# A nanobody against an ArsR family regulator

The target is an ArsR family transcriptional regulator from Archaeoglobaceae, possibly just one domain of it.

Target sequence: MREVIRMFVRDLDLIRFIEGNNGICISDVARRLKMPYSTAYVKVHRLEKAGLLDFEYVSGKKTIKLTETAIELIQALEMIEREKKELKH

The site is mostly helical, running from Tyr37 to Lys49 and taking in Arg6 and Arg10, with Tyr57 and Lys62 on strands alongside. The binder is a 124-residue nanobody.

Starting sequence: QVQLQESGGGLVQAGESLRLSCAASGGISSIDIGGWFRQAPGKEREFVASILVRNGDSYAMDFVKGRFTISRDNSKNTLYLQMNSLKPEDTAVYYCAADDLDVEGDDNEPFAYWGQGTQVTVSS

Predicted structure:
């Protein structure tokens, strides 16, 4: 679990991008986040191995989705950040 | 600790085929992905194809799709790149690469292990 949280924090920008974009594949990640395909490939598969991403086949196309663990971590982070904004005001 | 050695490169004519091999040794039980890159003179190294070691799921870049096929033989700890319908534009040094997808691994180095490269030259 501690390792999963470190991976989540390290790759948060990618995880938030996937959250906002249904039905994407690794080539979409590479193109839209402007990284080499090999980099996107490794990042996505590392997150899948960590339990933060899964693959889903839609019409024969391998698409990326967040796991329940990743969604719960995003919700926890958003609660913390909302509380921080309240304290600054 | 993981060592990769390519073989099978050489000089061929356009339209011919080659099969590149990449033998892995040392620490190989931890390898999760394998891949092939190439670098032509004066150009940046470019990704060609990849494969998941555990289940054989593979991907090839569009510029080689339909012509190149990556595969693996886990009993021999070997990756292959079958290169068909070769063109002069495929002339390059071809590198085998691998990664263990370590949860705490460095994402700035997407493939941790590299071979020395094998030259492929395609003449018209």
């Amino acid at each position: 679990m501690r390792e999963v949280i470190r991976m989540f924090v390290r790759d948060l920008d990618l995880i938030r991008f996937i959250e906002g974009n249904n039905g994407i594949c690794i080539s979409d990640v590479a193109r839209r986040l402007k990284m080499p395909y090999s980099t996107a490939y490794v990042k996505v598969h590392r997150l899948e191995k960590a339990g933060l991403l899964d693959f889903e086949y839609v019409s024969g196309k391998k698409t990326i989705k967040l796991t329940e663990t990743a969604i719960e971590l995003i919700q926890a982070l958003e609660m913390i950040e909302r509380e921080k904004k309240e304290l600054k005001h | 600790q993981v060592q990769l050695q390519e073989s099978g490169g050489g000089l061929v004519q356009a339209g011919e085929s080659l099969r590149l091999s990449c033998a892995a040794s040392g620490g190989i039980s931890s390898i999760d992905i394998g891949g092939w890159f190439r670098q032509a003179p004066g150009k940046e190294r470019e990704f060609v194809a990849s494969i998941l070691v555990r289940n054989g799921d593979s991907y090839a870049m569009d510029f080689v799709k339909g012509r190149f096929t990556i595969s693996r033989d886990n009993s021999k700890n070997t990756l292959y790149l079958q290169m068909n319908s070769l063109k002069p534009e495929d002339t390059a040094v071809y590198y085998c690469a691998a990664d263990d997808l370590d949860v705490e691994g460095d994402d700035n180095e997407p493939f941790a292990y590299w071979g020395q490269g094998t030259q492929v030259t395609v003449s018209s």

Numbering is sequential along each chain, with no antibody scheme applied. All structures and binding effects here are computed, not measured. Each candidate is built on the parent, the best design so far. Substitutions are always in the nanobody, and the residues they contact are the target's.

## CDR3, CDR2 and their charged partners

The first candidate carries D102I and D107Q in CDR3. Asp102 makes a backbone hydrogen bond to Arg46, while Asp107, though near the target's Asp11, forms salt bridges with Arg10, Lys43 and Arg46. The pair pushes predicted binding downward. Ile102 only grazes Lys49, Gln107 hardly reaches Arg10 and Thr39, and the nanobody's Val103 loses its contacts. Removing negative charge from a basic patch is a likely cause.

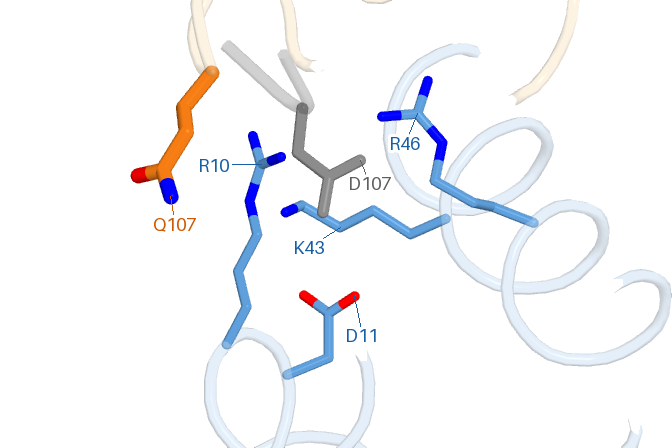
D107Q beside Arg10, Asp11, Lys43 and Arg46, with the old side chain gray, the new one orange and target residues blue. Each close-up shows one of several predicted models, with close polar atoms joined by dashes; only those that persist from model to model count as bonds in the text.

Next come V103E and P110W. Val103 rests on Glu3 and Met7, with a backbone hydrogen bond to Arg10, and Pro110 sits against Ser38, Thr39 and Val42. The variant is predicted to associate far less readily than the parent. No reliable pose emerges, though an acid near Glu3 or a bulky indole in proline's place could be responsible.

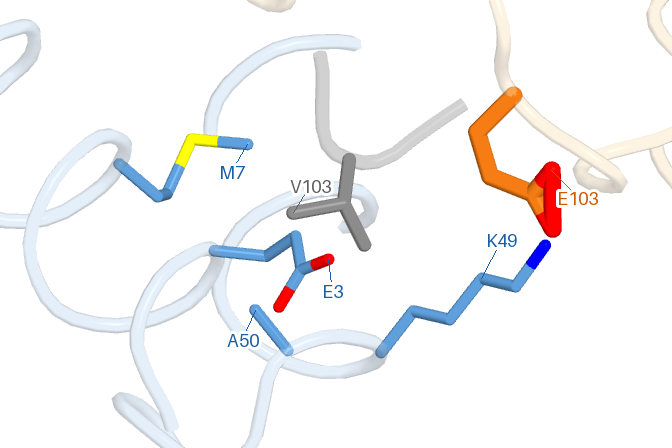
V103E laid onto the parent's pose, with Glu3, Met7, Lys49 and Ala50.

R54Y replaces the CDR2 arginine paired with Glu48, and D107E lengthens the acid in the basic patch. Together they are expected to weaken the complex greatly. The model cannot place this binder with confidence, so neither substitution can be singled out.

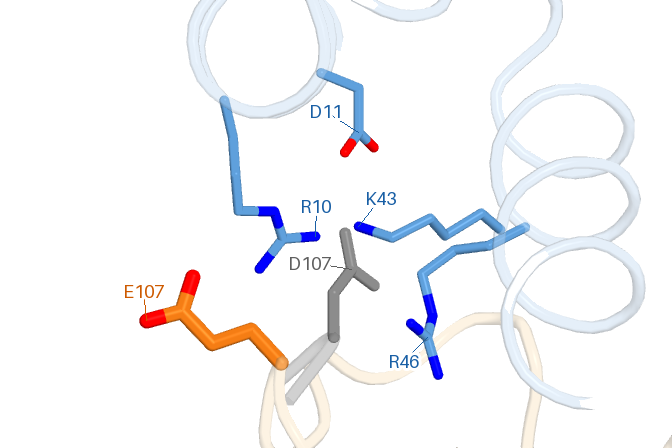
D107E laid onto the parent's pose, with Arg10, Asp11, Lys43 and Arg46.

R54Q, Y59W and D99N alter, respectively, the bridge to Glu48, the ring lying on Tyr37 and a bridge to Arg46. When they are modelled, the complex is strongly destabilized. The pose is again uncertain, and lost charge cannot be separated from added bulk.

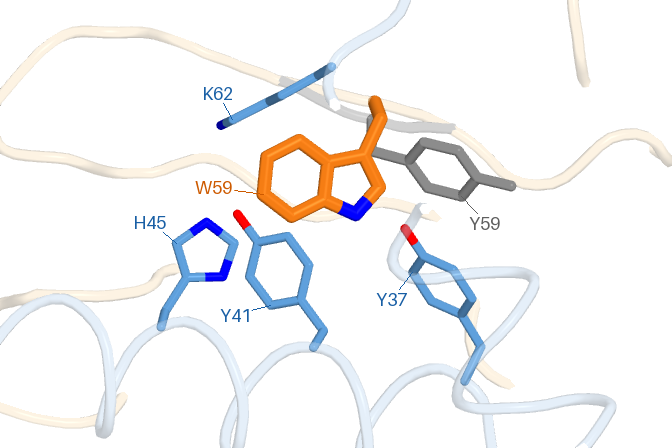
Y59W laid onto the parent's pose, with Tyr37, Tyr41, His45 and Lys62.

## The N-terminal helix and the Val42–Arg46 surface

R54K and V103I are conservative changes to the partner of Glu48 and the valine on Glu3 and Met7. Predicted affinity stands above the parent's, and this candidate becomes the parent. Lys54 has no steady contact in this model, while Ile103 gives up the Arg10 hydrogen bond but adds Val4 to its packing. The extra nonpolar contact may account for the gain.

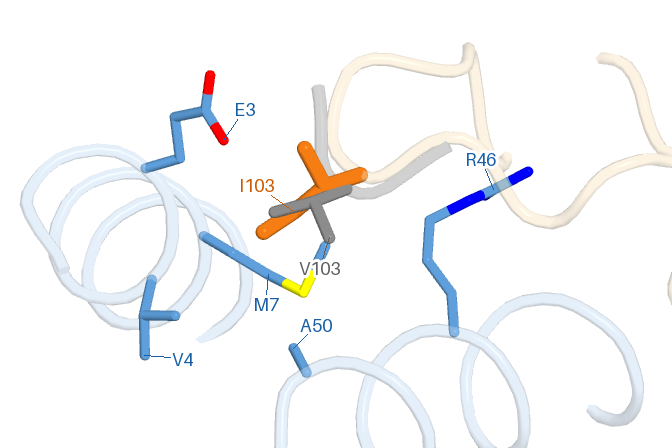
V103I with Glu3, Val4, Met7, Arg46 and Ala50.

S50L removes a small CDR2 residue that touches and hydrogen bonds to Tyr41, and E104D shortens an acid that bridges to Arg6 near Glu3. The prediction is a large loss. There is no trustworthy pose, but leucine cannot supply the hydroxyl, and aspartate may fall short of Arg6.

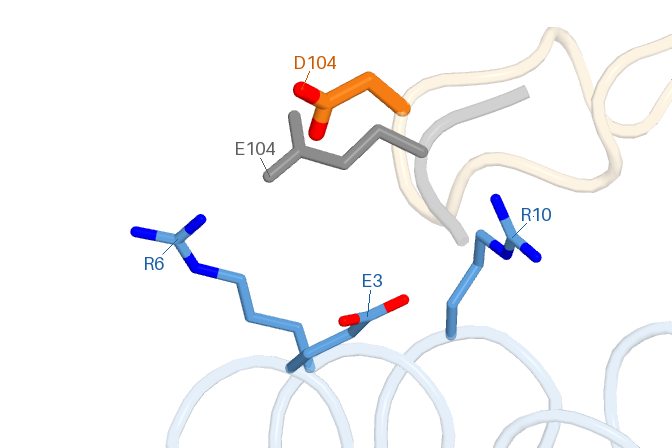
E104D with Glu3, Arg6 and Arg10.

The next candidate combines D99V, I103D and A112D. Asp99 bridges to Arg46, Ile103 lies on Glu3, Val4 and Met7, and Ala112 has no steady partner. These push predicted binding upward, and all are carried forward. Val99 packs against Val42, Asp103 makes a backbone hydrogen bond to Arg46, and Asp112 stays free. Elsewhere in CDR3, Leu101 and Glu104 gain backbone bonds to Arg46 and Arg10, while Asp102 trades its Arg46 bond for a bridge to Lys49. Both the nonpolar contact and the resettled loop could contribute.

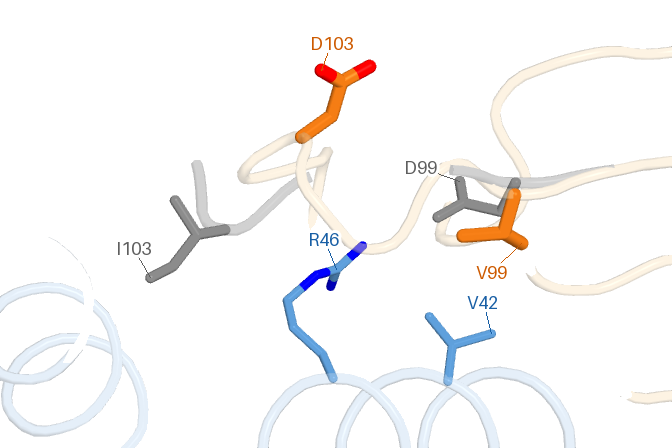
I103D and D99V with Val42 and Arg46, the old binder laid onto the new pose.

G34M fills out a CDR1 glycine with no steady contact, and D103I replaces the residue just bonded to Arg46. This variant is predicted to associate more readily and becomes the parent. Met34 has no steady contact either, and Ile103 merely brushes Arg46, so any benefit is probably indirect. The nanobody's Ile33 now meets His45, and its Asp107 gains a backbone bond to Thr39 and packing on Lys43.

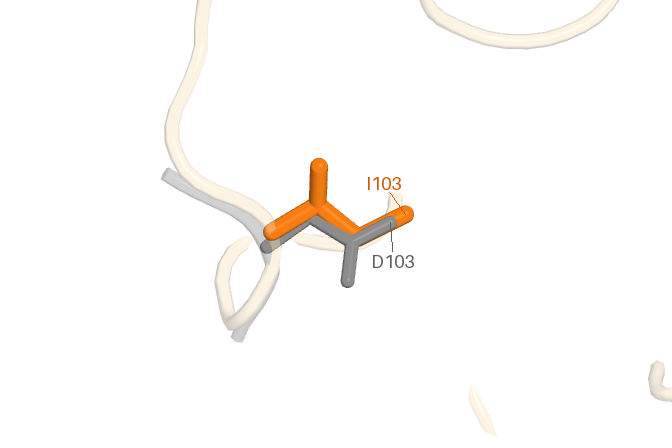
D103I, with no target residue close enough to be drawn.

## Around His45 and Lys49

L101P and G105L both lie in CDR3. Leu101 covers His45, Arg46 and Lys49 and has its backbone bond to Arg46, and Gly105 makes a backbone bond to Arg10. The pair is expected to weaken the complex severely. Leu105 keeps that bond and adds packing on Val42, Lys43 and Arg46, but Pro101 scarcely touches the helix, and Lys49 loses its bridges to the nanobody's Asp32 and Asp102. The new packing apparently cannot repay those losses.

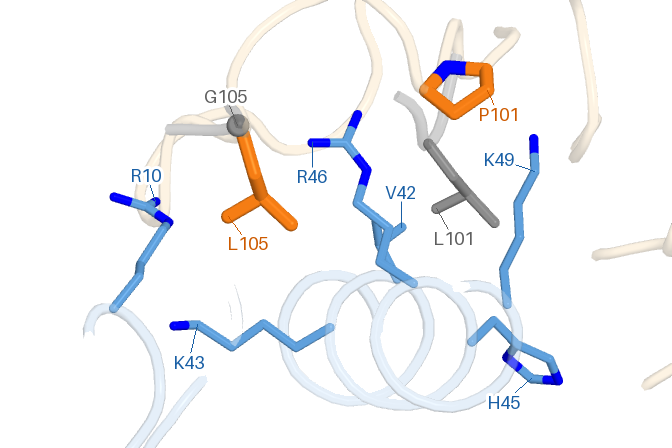
L101P and G105L with Arg10, Val42, Lys43, His45, Arg46 and Lys49.

L101Y enlarges the same leucine, and D107E extends the aspartate now holding Arg10, Lys43 and Thr39. In the model, the complex is greatly destabilized. Tyr101 retains only Lys49, and Glu107 loses its bridges despite keeping its charge. This suggests that fit matters as well as chemical class.

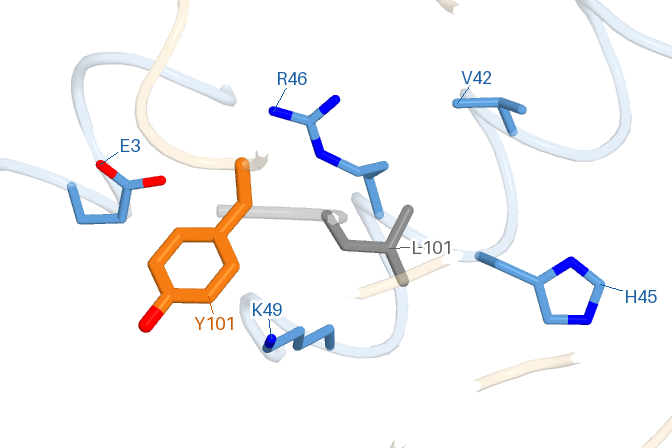
L101Y with Glu3, Val42, His45, Arg46 and Lys49.

D32Y replaces the CDR1 acid paired with Lys49, while D107S trims the one between Arg10 and Lys43. Computed affinity falls far below the parent's. Tyr32 packs on His45 and Lys49 and hydrogen bonds to Glu48 and the His45 backbone, but Ser107 holds nothing steadily. Neutral contacts seem a poor exchange for the salt bridges.

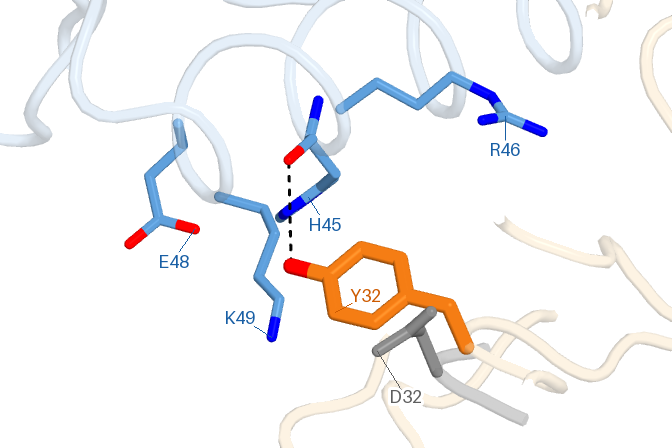
D32Y with His45, Arg46, Glu48 and Lys49.

L52T, K54S and S58T all fall in CDR2. Leu52 lies across Tyr41 and His45, Lys54 bridges to Glu48 in the current parent, and Ser58 has no steady partner. The predicted result is a heavy loss. Thr52 hardly reaches the rings, and neither Ser54 nor Thr58 engages the target, so the shorter side chains at 52 and 54 probably leave this face poorly held.

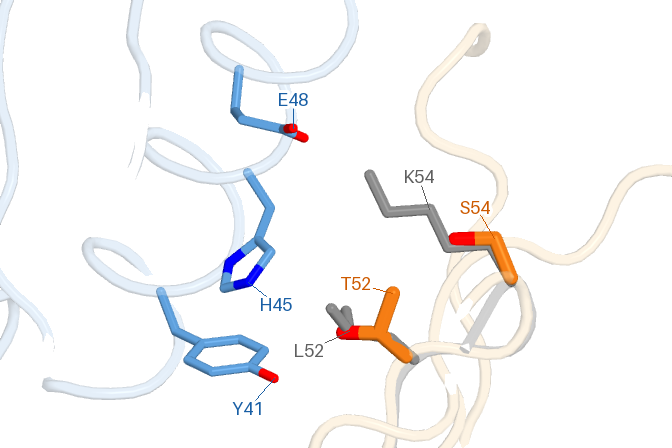
L52T and K54S with Tyr41, His45 and Glu48.

V99D and I103V restore starting residues, replacing the valine on Val42 and the isoleucine that brushes Arg46. They push predicted binding sharply downward. Asp99 only grazes Val42 and does not recover its Arg46 bridge, while Val103 remains as marginal as the isoleucine. That points to a nonpolar preference at 99, although the substitution is not isolated.

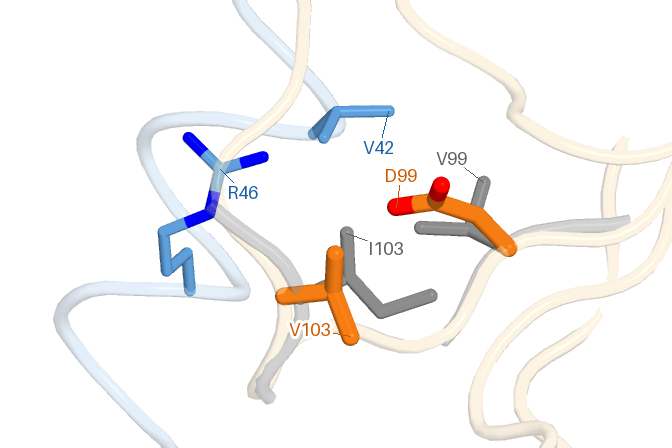
V99D and I103V with Val42 and Arg46.

## The aromatic face and its neighbours

K54R changes the base paired with Glu48, and Y59I removes the ring on Tyr37. The variant is predicted to associate about as readily as the parent, which stays in place. Arg54 keeps the bridge and Ile59 packs on Tyr41 instead, so one contact may simply stand in for another.

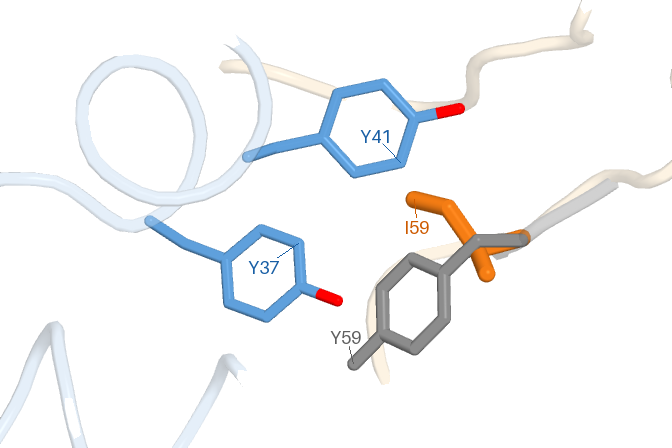
Y59I with Tyr37 and Tyr41.

D32G, I51V and L52F alter a partner of Lys49, a residue just skimming Tyr41, and the leucine across Tyr41 and His45. They are expected to weaken the complex. Gly32 makes no steady contact, Val51 still skims Tyr41, and Phe52 keeps only His45. The nanobody's Asp57 gains a hydrogen bond to the target's Tyr57, but the lost bridge and packing probably outweigh it.

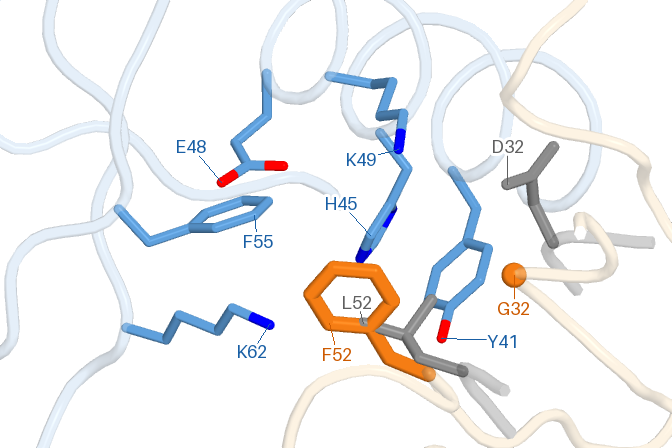
L52F and D32G with Tyr41, His45, Glu48, Lys49, Phe55 and Lys62.

I33F enlarges the CDR1 residue on Tyr41 and His45, and G105L again replaces the glycine bonded to Arg10. The modelled complex is much less stable. Phe33 swaps His45 for Val42, and Leu105 keeps its bond while packing on Val42 and Lys43. However, the nanobody's Asp57 loses its bridge to Lys62, and its Leu101 loses the bond to Arg46. The added bulk may displace the binder.

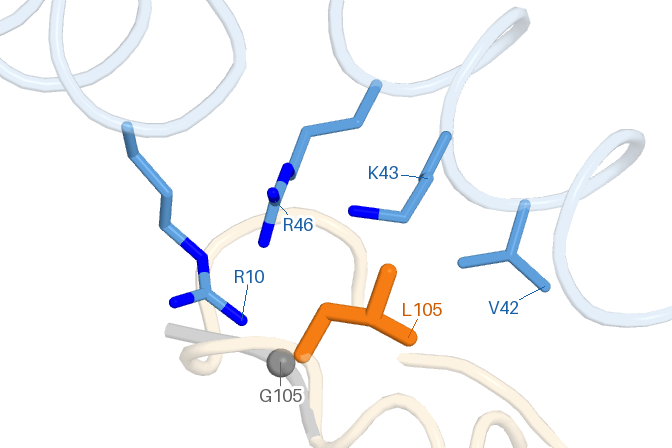
G105L with Arg10, Val42, Lys43 and Arg46.

D32E lengthens the acid paired with Lys49, and L101E puts a charge in place of the leucine over His45, Arg46 and Lys49. Predicted affinity stands far below the parent's. No dependable pose results, but an acid may be unable to replace leucine's packing, even beside basic residues.

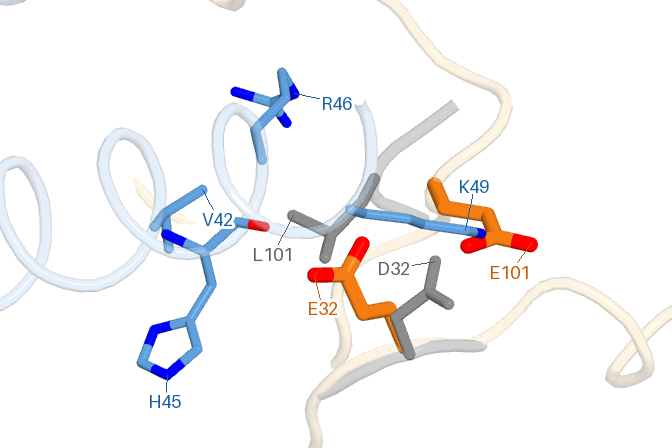
L101E and D32E laid onto the parent's pose, with Val42, His45, Arg46 and Lys49.

## What the target asks of a binder

The best design is the eighth candidate, which differs from the start by G34M, R54K, D99V, V103I and A112D. It is predicted to bind far better than the starting nanobody, with a confidently modelled interface.

Final sequence: QVQLQESGGGLVQAGESLRLSCAASGGISSIDIMGWFRQAPGKEREFVASILVKNGDSYAMDFVKGRFTISRDNSKNTLYLQMNSLKPEDTAVYYCAAVDLDIEGDDNEPFDYWGQGTQVTVSS

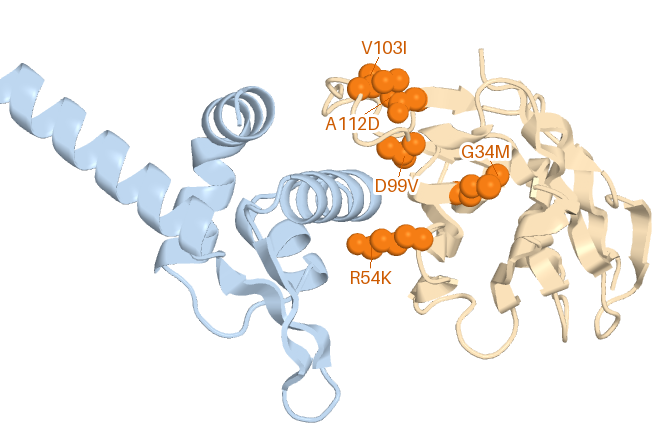
The final complex, with the target pale blue, the binder pale orange and side chains that differ from the start as orange spheres.

The predictions favor a nonpolar centre ringed by matched charges, though every candidate combines substitutions, so individual preferences are inferred. In the centre, the nanobody's Ile33, Leu52 and Leu101 cover the target's Tyr41, His45, Arg46 and Lys49, while its Val99, Pro110 and Phe111 meet Val42. Medium aliphatic side chains suit positions 33, 52, 99 and 101, and a small hydroxyl at 50 suits the target's Tyr41. Framework Phe37, Phe47 and Met61, with Tyr59, cover the target's Tyr37 and Ser38.

Around the rim, the models favor aspartate at 107 for Arg10 and Lys43, aspartates at 32 and 102 for Lys49, glutamate at 104 for Arg6, and aspartate at 57 for Lys62. Either lysine or arginine at 54 can pair with Glu48, and isoleucine appears tolerated at 59.

The predictions argue against replacing Asp107 or Asp32, even with glutamate, against changing Leu101, and against adding bulk at 33, 105 or 110. New contacts seem to offer little when they cost the packing and salt bridges already in place.